The target was a DUF664 domain-containing protein from Micromonospora: MSLRTYAADEREMLLVFLQRQRDQVVCGVADFPEDARRVATPNGLTVPRLVCHLRDVERCWLRRWFAGEKDLAAFGLDTDDLGVPPTPDRVPLPELVEAYVAESRRCDEVVAAHGLDDVAANGRHTLRWILHHLVAETARHLGHLDLLREAAAGGPADGPVDGGATVITPAPAVRPRTGASPR

The starting binder was a nanobody: QVQLVESGGGLVQPGGSLRLSCAASGFTFKRGIMGWYRQAPGKQRELVARFYGGKFKDYADSVKGRFTISGDNAKNTVYLQMNSLKPEDTAVYYCNAIDFGGGGSGDGYEYWGQGTQVTVSS

Here is the predicted structure of the unmutated complex.
């Protein structure tokens, strides 16, 4: 009997909840068929783009804005500036997943070195706020992934179709919040 | 109900090899995560390797290049091949599974095996 497992502190709960969302994203993408990689929402969200976005969101929030790391130019470019992420459409899903997991581990090092009340280098957000935001952001996109997986499993009603339901549009308004640019 | 049974532990000399097995019942690992954790006396349990959805593999830095996780869907079994063993690899090794439930969007239940002892000493 351990009553303290029900009263884990906020830090532990935030990290557990974030990791559970990350884990489910990885599992959902790892099981996603490559031949369905172009299945998209009307606004152009695909599984490759979703994974790339989640990697960029963690990198921007924890490394760029919270930790103040400079020269993340190899980072997949600020999605606010492009409307379409560079080339996730042609990268195999296992490589996108590997990049996401590697980024998550790097971000965990930042989190491990700081307290929840520490203020980001941008002067606007605490680490506590950022972690709550990342849990919500990742969980929201896990829901999008579930719908994309369901659409792919319903099959291409049509098989290989030249652009039926797979129209890819650069519609930033429906992309995960460009909260990669905190204010 | 999910049950996890480890086997393959034992005593081995430094530089030797062991292969751990974890047989799962009540769980299809293509829908979740299976993995290996270890715990040395007086230390916290730590990740060794994870196998996501039967395809993606992730390793702790301390074991990369020496350990390999793999699975056999027909036997519903996950393996950990441990090569170039070192005394610091001495621990109880636990099989772990996370089942995300129907649909794959739940909170995931976490299951643990009983553990198998690995001892690396000359």
């Amino acid at each position: 009997m351990s009553l303290r497992t029900y009263a884990a502190d906020e830090r532990e709960m935030l990290l557990v909840f974030l990791q559970r969302q990350r884990d489910q994203v990885v599992c959902g993408v790892a099981d996603f068929p490559e031949d369905a990689r172009r299945v998209a929402t009307p606004n152009g969200l695909t599984v490759p783009r979703l994974v790339c976005h989640l990697r960029d969101v963690e990198r921007c929030w924890l490394r760029r804005w919270f930790a103040g790391e400079k020269d993340l130019a190899a980072f997949g470019l600020d999605t606010d500036d492009l409307g379409v992420p560079p080339t996730p459409d042609r990268v195999p899903l296992p490589e996108l997943v590997e990049a996401y997991v590697a980024e998550s581990r790097r971000c965990d090092e930042v989190v491990a070195a700081h307290g929840l009340d520490d203020v980001a280098a941008n002067g606007r957000h605490t680490l506590r706020w950022i972690l709550h935001h990342l849990v919500a952001e990742t969980a929201r996109h896990l829901g999008h992934l579930d719908l994309l997986r369901e659409a792919a499993a319903g099959g291409p009603a049509d098989g290989p179709v030249d652009g039926g339901a797979t129209v890819i549009t650069p519609a930033p308004a429906v992309r995960p919040r460009t909260g990669a640019s905190p204010r | 109900q999910v049950q996890l049974v480890e086997s393959g532990g034992g005593l081995v000399q430094p530089g030797g090899s062991l292969r751990l097995s974890c047989a799962a019942s009540g769980f299809t690992f293509k829908r979740g995560i299976m993995g290996w954790y270890r715990q040395a006396p007086g230390k916290q349990r730590e990740l060794v390797a994870r196998f996501y959805g039967g395809k993606f593999k992730d390793y702790a830095d301390s074991v990369k290049g020496r350990f390999t996780i793999s699975g056999d869907n027909a036997k519903n079994t996950v393996y950990l091949q441990m090569n170039s063993l070192k005394p610091e690899d001495t621990a109880v090794y636990y099989c772990n599974a996370i089942d995300f439930g129907g649909g794959g969007s739940g909170d995931g239940y976490e299951y643990w095996g009983q553990g198998t002892q690995v001892t690396v000493s000359s």

The site lay mostly on the target's helices, with Val26, Cys27, Val97 and Val101 offering greasy surfaces among the charges of Arg20, Asp23 and Arg105. All structures and binding effects here were computed, not measured in a laboratory. Numbering runs sequentially along each chain, with no antibody scheme, and each round was compared with the best design so far, the reference.

## Round 1: K55M and Y59E

In our computational screen, K55M with Y59E was predicted to weaken binding. In the binder's CDR2, Lys55 had grazed the target's Ala30, and the backbone of Tyr59 had hydrogen-bonded to the target's Arg105. The variant could not be placed reliably, so its contacts offered no explanation.

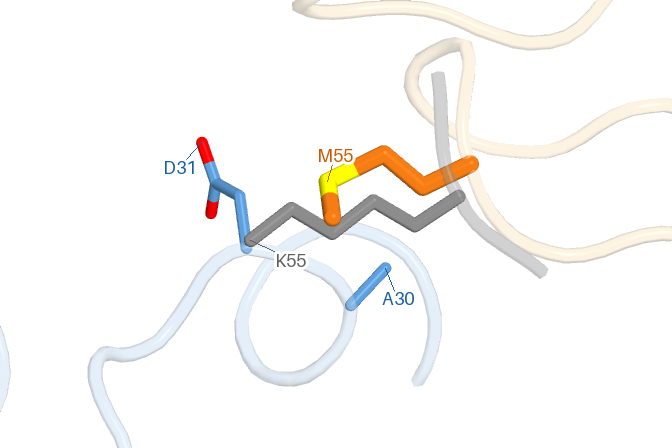
K55M near the target's Ala30 and Asp31, with the old side chain gray, the new one orange and target residues blue. Throughout, dashed lines are the polar contacts of just the one model drawn; the text follows the consensus of the predictions, so the two can differ.

## Round 2: F56M and S105T

For the F56M and S105T variant, binding probably deteriorated. The binder's Phe56, in CDR2, had rested against the target's Val26, Val97, Glu98 and Val101, while Ser105 in CDR3 had made only glancing contacts. Losing the ring was a plausible cause, but the variant's position was uncertain.

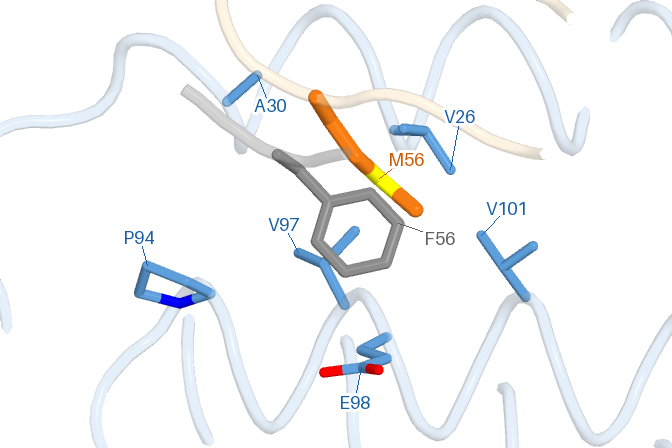
F56M by the target's Val26, Val97, Glu98 and Val101.

## Round 3: F56E and S105K

Let's talk about F56E with S105K. The pair hurt predicted binding badly. No dependable structure emerged, though a carboxylate would be expected to fit poorly among the target's valines and beside its Glu98. The new lysine may also have contributed.

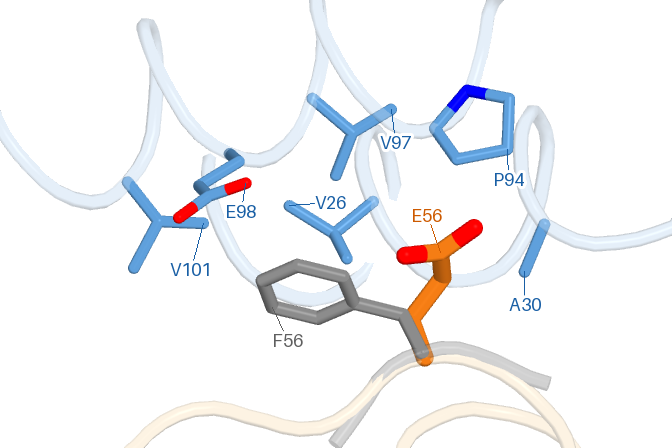
F56E by the target's Val26, Val97, Glu98 and Val101.

## Round 4: G32L and Y52G

Once G32L and Y52G were in the sequence, predicted affinity was far lower. The binder's Tyr52, in CDR2, had covered the target's Asp23, Val26 and Cys27, while Gly32 in CDR1 had only brushed Cys27. Removing the ring may have left a gap, or leucine may have crowded the site. The modelled complex was too uncertain to say.

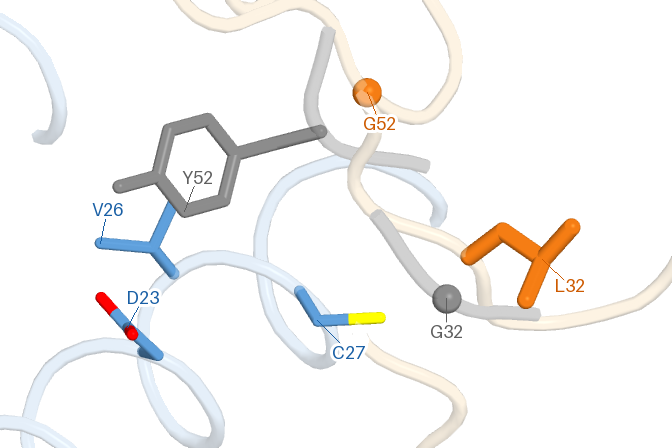
Y52G and G32L near the target's Asp23, Val26 and Cys27.

## Round 5: D58E

D58E was predicted to strengthen binding greatly. Like the aspartate before it, this CDR2 glutamate touched the target's Val101 and formed a salt bridge with its Arg105. The extra methylene probably let that pairing hold while the nanobody settled differently.

In the shifted pose, the binder's Tyr52 took over from Tyr59 in hydrogen-bonding to Arg105, and its Lys55 leaned on the target's Ala30. The cost was that the binder's Arg50 came near the similarly charged Arg105. This design became the reference.

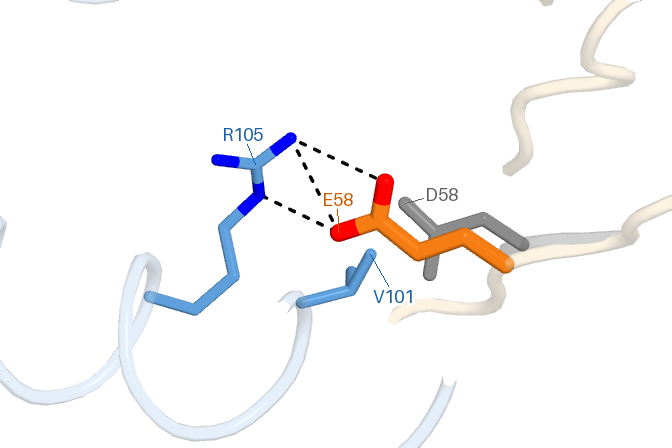
D58E beside the target's Val101 and Arg105.

## Round 6: F56M

With F56M alone, binding probably worsened. Where phenylalanine had spanned the target's Val26, Val97, Glu98 and Val101, methionine kept only Val97. The nanobody also moved, breaking the salt bridge from its Glu110 to the target's Arg20. A broad ring apparently filled this patch better than a flexible chain.

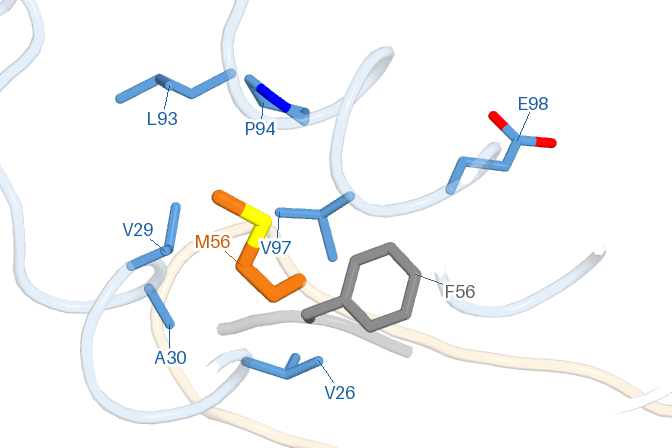
F56M among the target's Val26, Val97 and Glu98.

## Round 7: I33V and D107P

Consider I33V with D107P, which helped predicted binding. In CDR1, the smaller valine kept contact with the target's Asp23 but let go of Cys27. In CDR3, position 107 went from skimming the target's Phe17 to skimming its Arg20.

As the pose adjusted, the binder's Phe100 reached Arg20, and the backbone of its Gly104 hydrogen-bonded to the target's Gln24. Proline may have steadied the glycine-rich loop, though neither swap was tested alone. Both joined the reference.

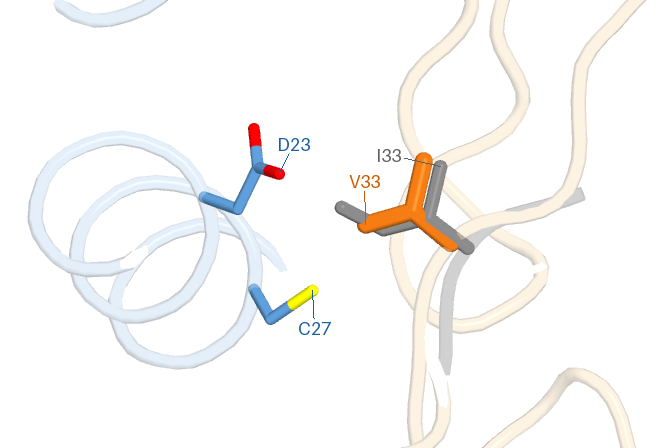
I33V near the target's Asp23 and Cys27, with the old binder laid onto the new pose.

## Round 8: G53A and G104F

With G53A and G104F in place, predicted affinity was higher. Alanine's methyl group turned a faint CDR2 contact with the target's Cys27 into a firm one. In CDR3, Phe104 kept the backbone bond to the target's Gln24 and spread its ring across Cys27, Gly28, Asp31 and Arg149. The binder's Gly106 added another backbone bond to Gln24.

Both swaps seemed to fill spare room, so they shared the credit and entered the reference together.

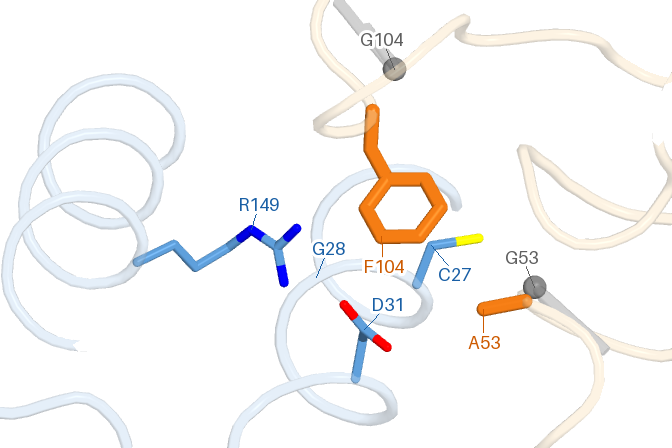
G104F and G53A against the target's Cys27, Gly28, Asp31 and Arg149.

## Round 9: G32N and F56L

The screen predicted weaker binding for G32N with F56L. Asn32, like glycine, hardly met the target's Cys27. Leu56 held the target's Val26 and Val97 but fell short of Glu98 and Val101, again suggesting a need for the ring. The binder's Phe104 also lost part of its footing. The reference stood.

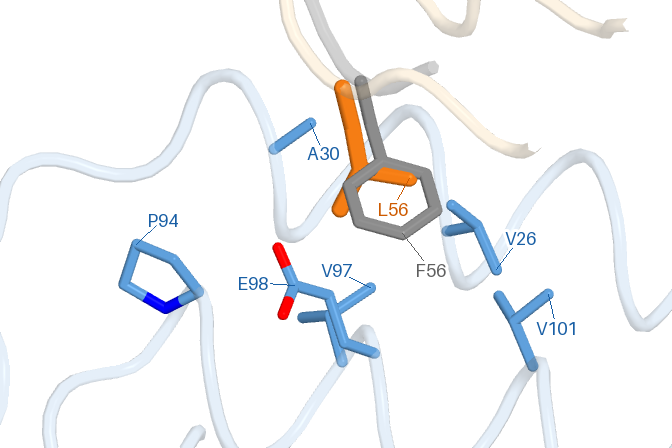
F56L by the target's Val26, Val97, Glu98 and Val101.

## Round 10: K55G

For the K55G variant, binding probably declined. In the reference, the binder's Lys55 lay against the target's Ala30 and formed a salt bridge with its Asp31. Glycine could do neither, and the binder's Ala53 and Phe104 both slipped off the target's Cys27. Lysine's length and charge seemed to secure this edge.

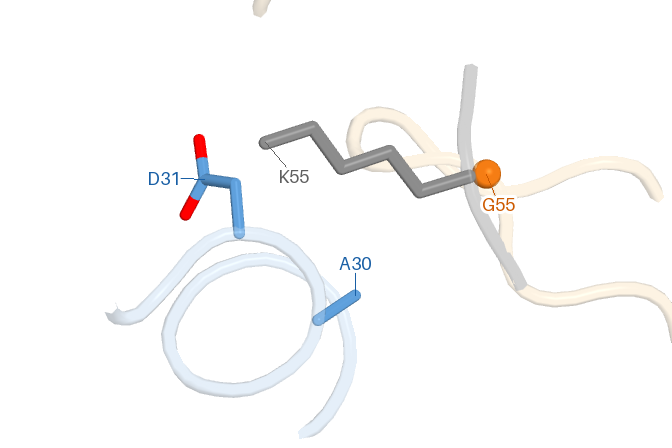
K55G beside the target's Ala30 and Asp31.

## Round 11: Y59R and E110G

Let's look at Y59R with E110G. Together they hurt predicted binding. Binder position 59 made no lasting contact before or after, whereas glycine at 110 erased CDR3's salt bridge with the target's Arg20. The pose changed, and the binder's Ile98 left Arg20 too. The missing acid was the likelier cause.

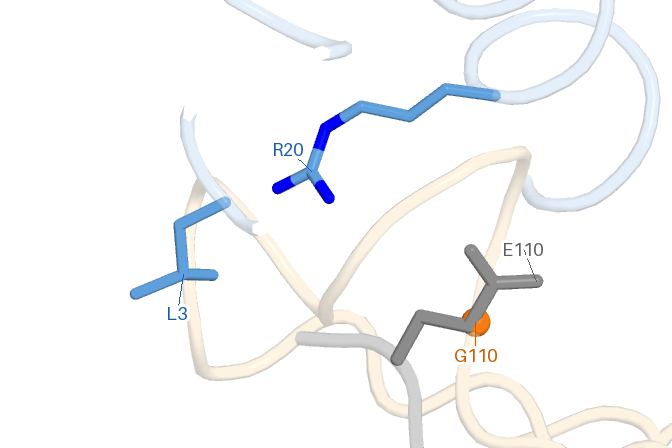
E110G near the target's Leu3 and Arg20.

## Round 12: R50H and A53M

Once R50H and A53M were introduced, expected affinity was much lower. The binder's Arg50, in CDR2, had formed a salt bridge with the target's Asp23, which the shorter, mostly neutral histidine did not keep. Met53 extended beyond the target's Cys27 to Ala30 and Asp31, but neighboring binder residues lost contacts. Lost charge pairing and crowding could both have mattered.

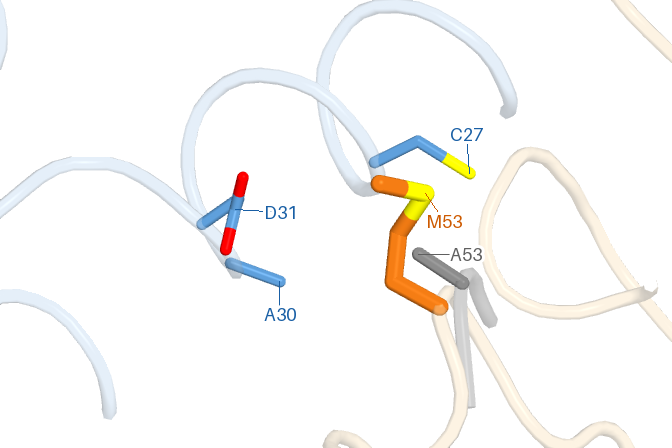
A53M against the target's Cys27, Ala30 and Asp31.

## Round 13: Y59E and P107W

Y59E with P107W was predicted to weaken binding. Glu59 stayed clear of the target, while Trp107 covered the target's Val16, Phe17 and Arg20, far more than proline had. However, the binder's Phe104 lost its hold on the target's Gln24, Cys27 and Gly28. A gain at one part of the loop seemed to come at another's expense.

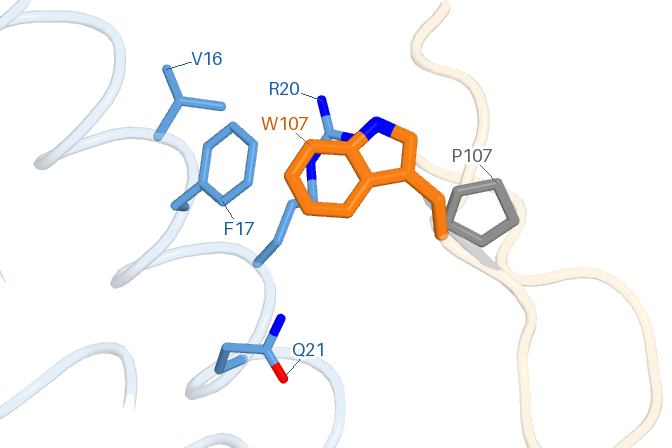
P107W beside the target's Val16, Phe17 and Arg20.

## Round 14: F104W and Y109I

For F104W with Y109I, binding probably deteriorated. The pose shifted, and the larger ring left phenylalanine's site for the target's Leu147 and Glu150, perhaps because it did not fit. Ile109, also in CDR3, gave up tyrosine's contact with the target's Leu3. Either loss could have contributed.

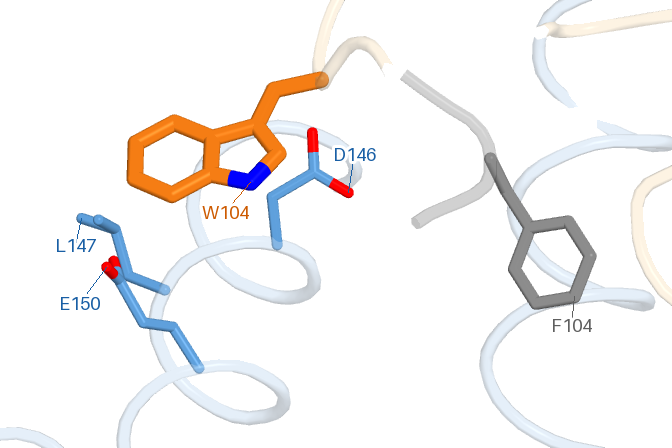
F104W near the target's Asp146, Leu147 and Glu150, with the old binder laid onto the new pose.

## Round 15: R50T and Y109F

Now for R50T with Y109F, which hurt predicted binding severely. Thr50 lost the salt bridge to the target's Asp23, and Phe109 no longer held its Leu3. A new bridge from the binder's Glu110 to the target's Arg4 did not compensate. Both variants lacking Arg50 fared very poorly, pointing to its importance, though each carried a second swap.

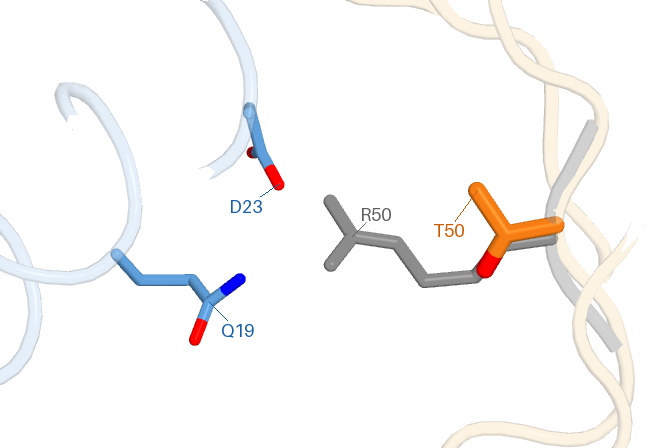
R50T near the target's Gln19 and Asp23.

## What the predictions favored

The best design came from round 8 and carried I33V, G53A, D58E, G104F and D107P: QVQLVESGGGLVQPGGSLRLSCAASGFTFKRGVMGWYRQAPGKQRELVARFYAGKFKEYADSVKGRFTISGDNAKNTVYLQMNSLKPEDTAVYYCNAIDFGGGFSGPGYEYWGQGTQVTVSS

It was predicted to bind far better than the start, with a confidently modelled interface.

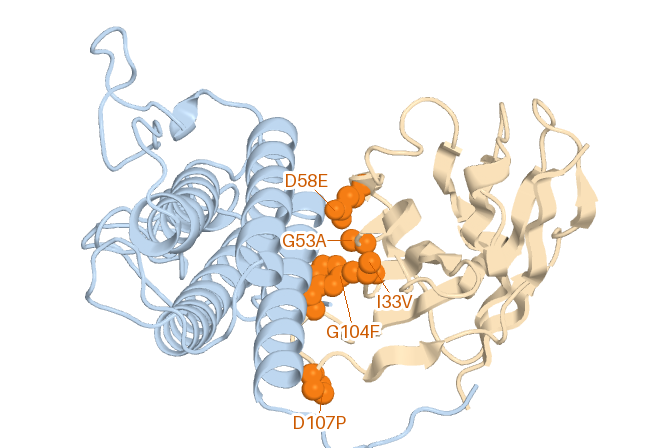
The final complex, with the target pale blue, the binder pale orange and side chains changed from the start as orange spheres.

The predictions favored matched charges around an aromatic center. The binder's Arg50, Lys55, Glu58 and Glu110 paired with the target's Asp23, Asp31, Arg105 and Arg20, respectively, and glutamate clearly beat aspartate at 58.

The binder's Phe56 suited the target's valine patch, while its Tyr52, small Ala53 and Phe104 surrounded the target's Cys27. In CDR3, Phe100 and backbone hydrogen bonds held the target's Arg20 and Gln24, and Tyr109 reached its Leu3.

Although paired swaps left some causes uncertain, the predictions argued against removing those charges, replacing the rings at binder positions 52 and 56, or adding bulk at 53, 104 or 107 that could dislodge existing contacts.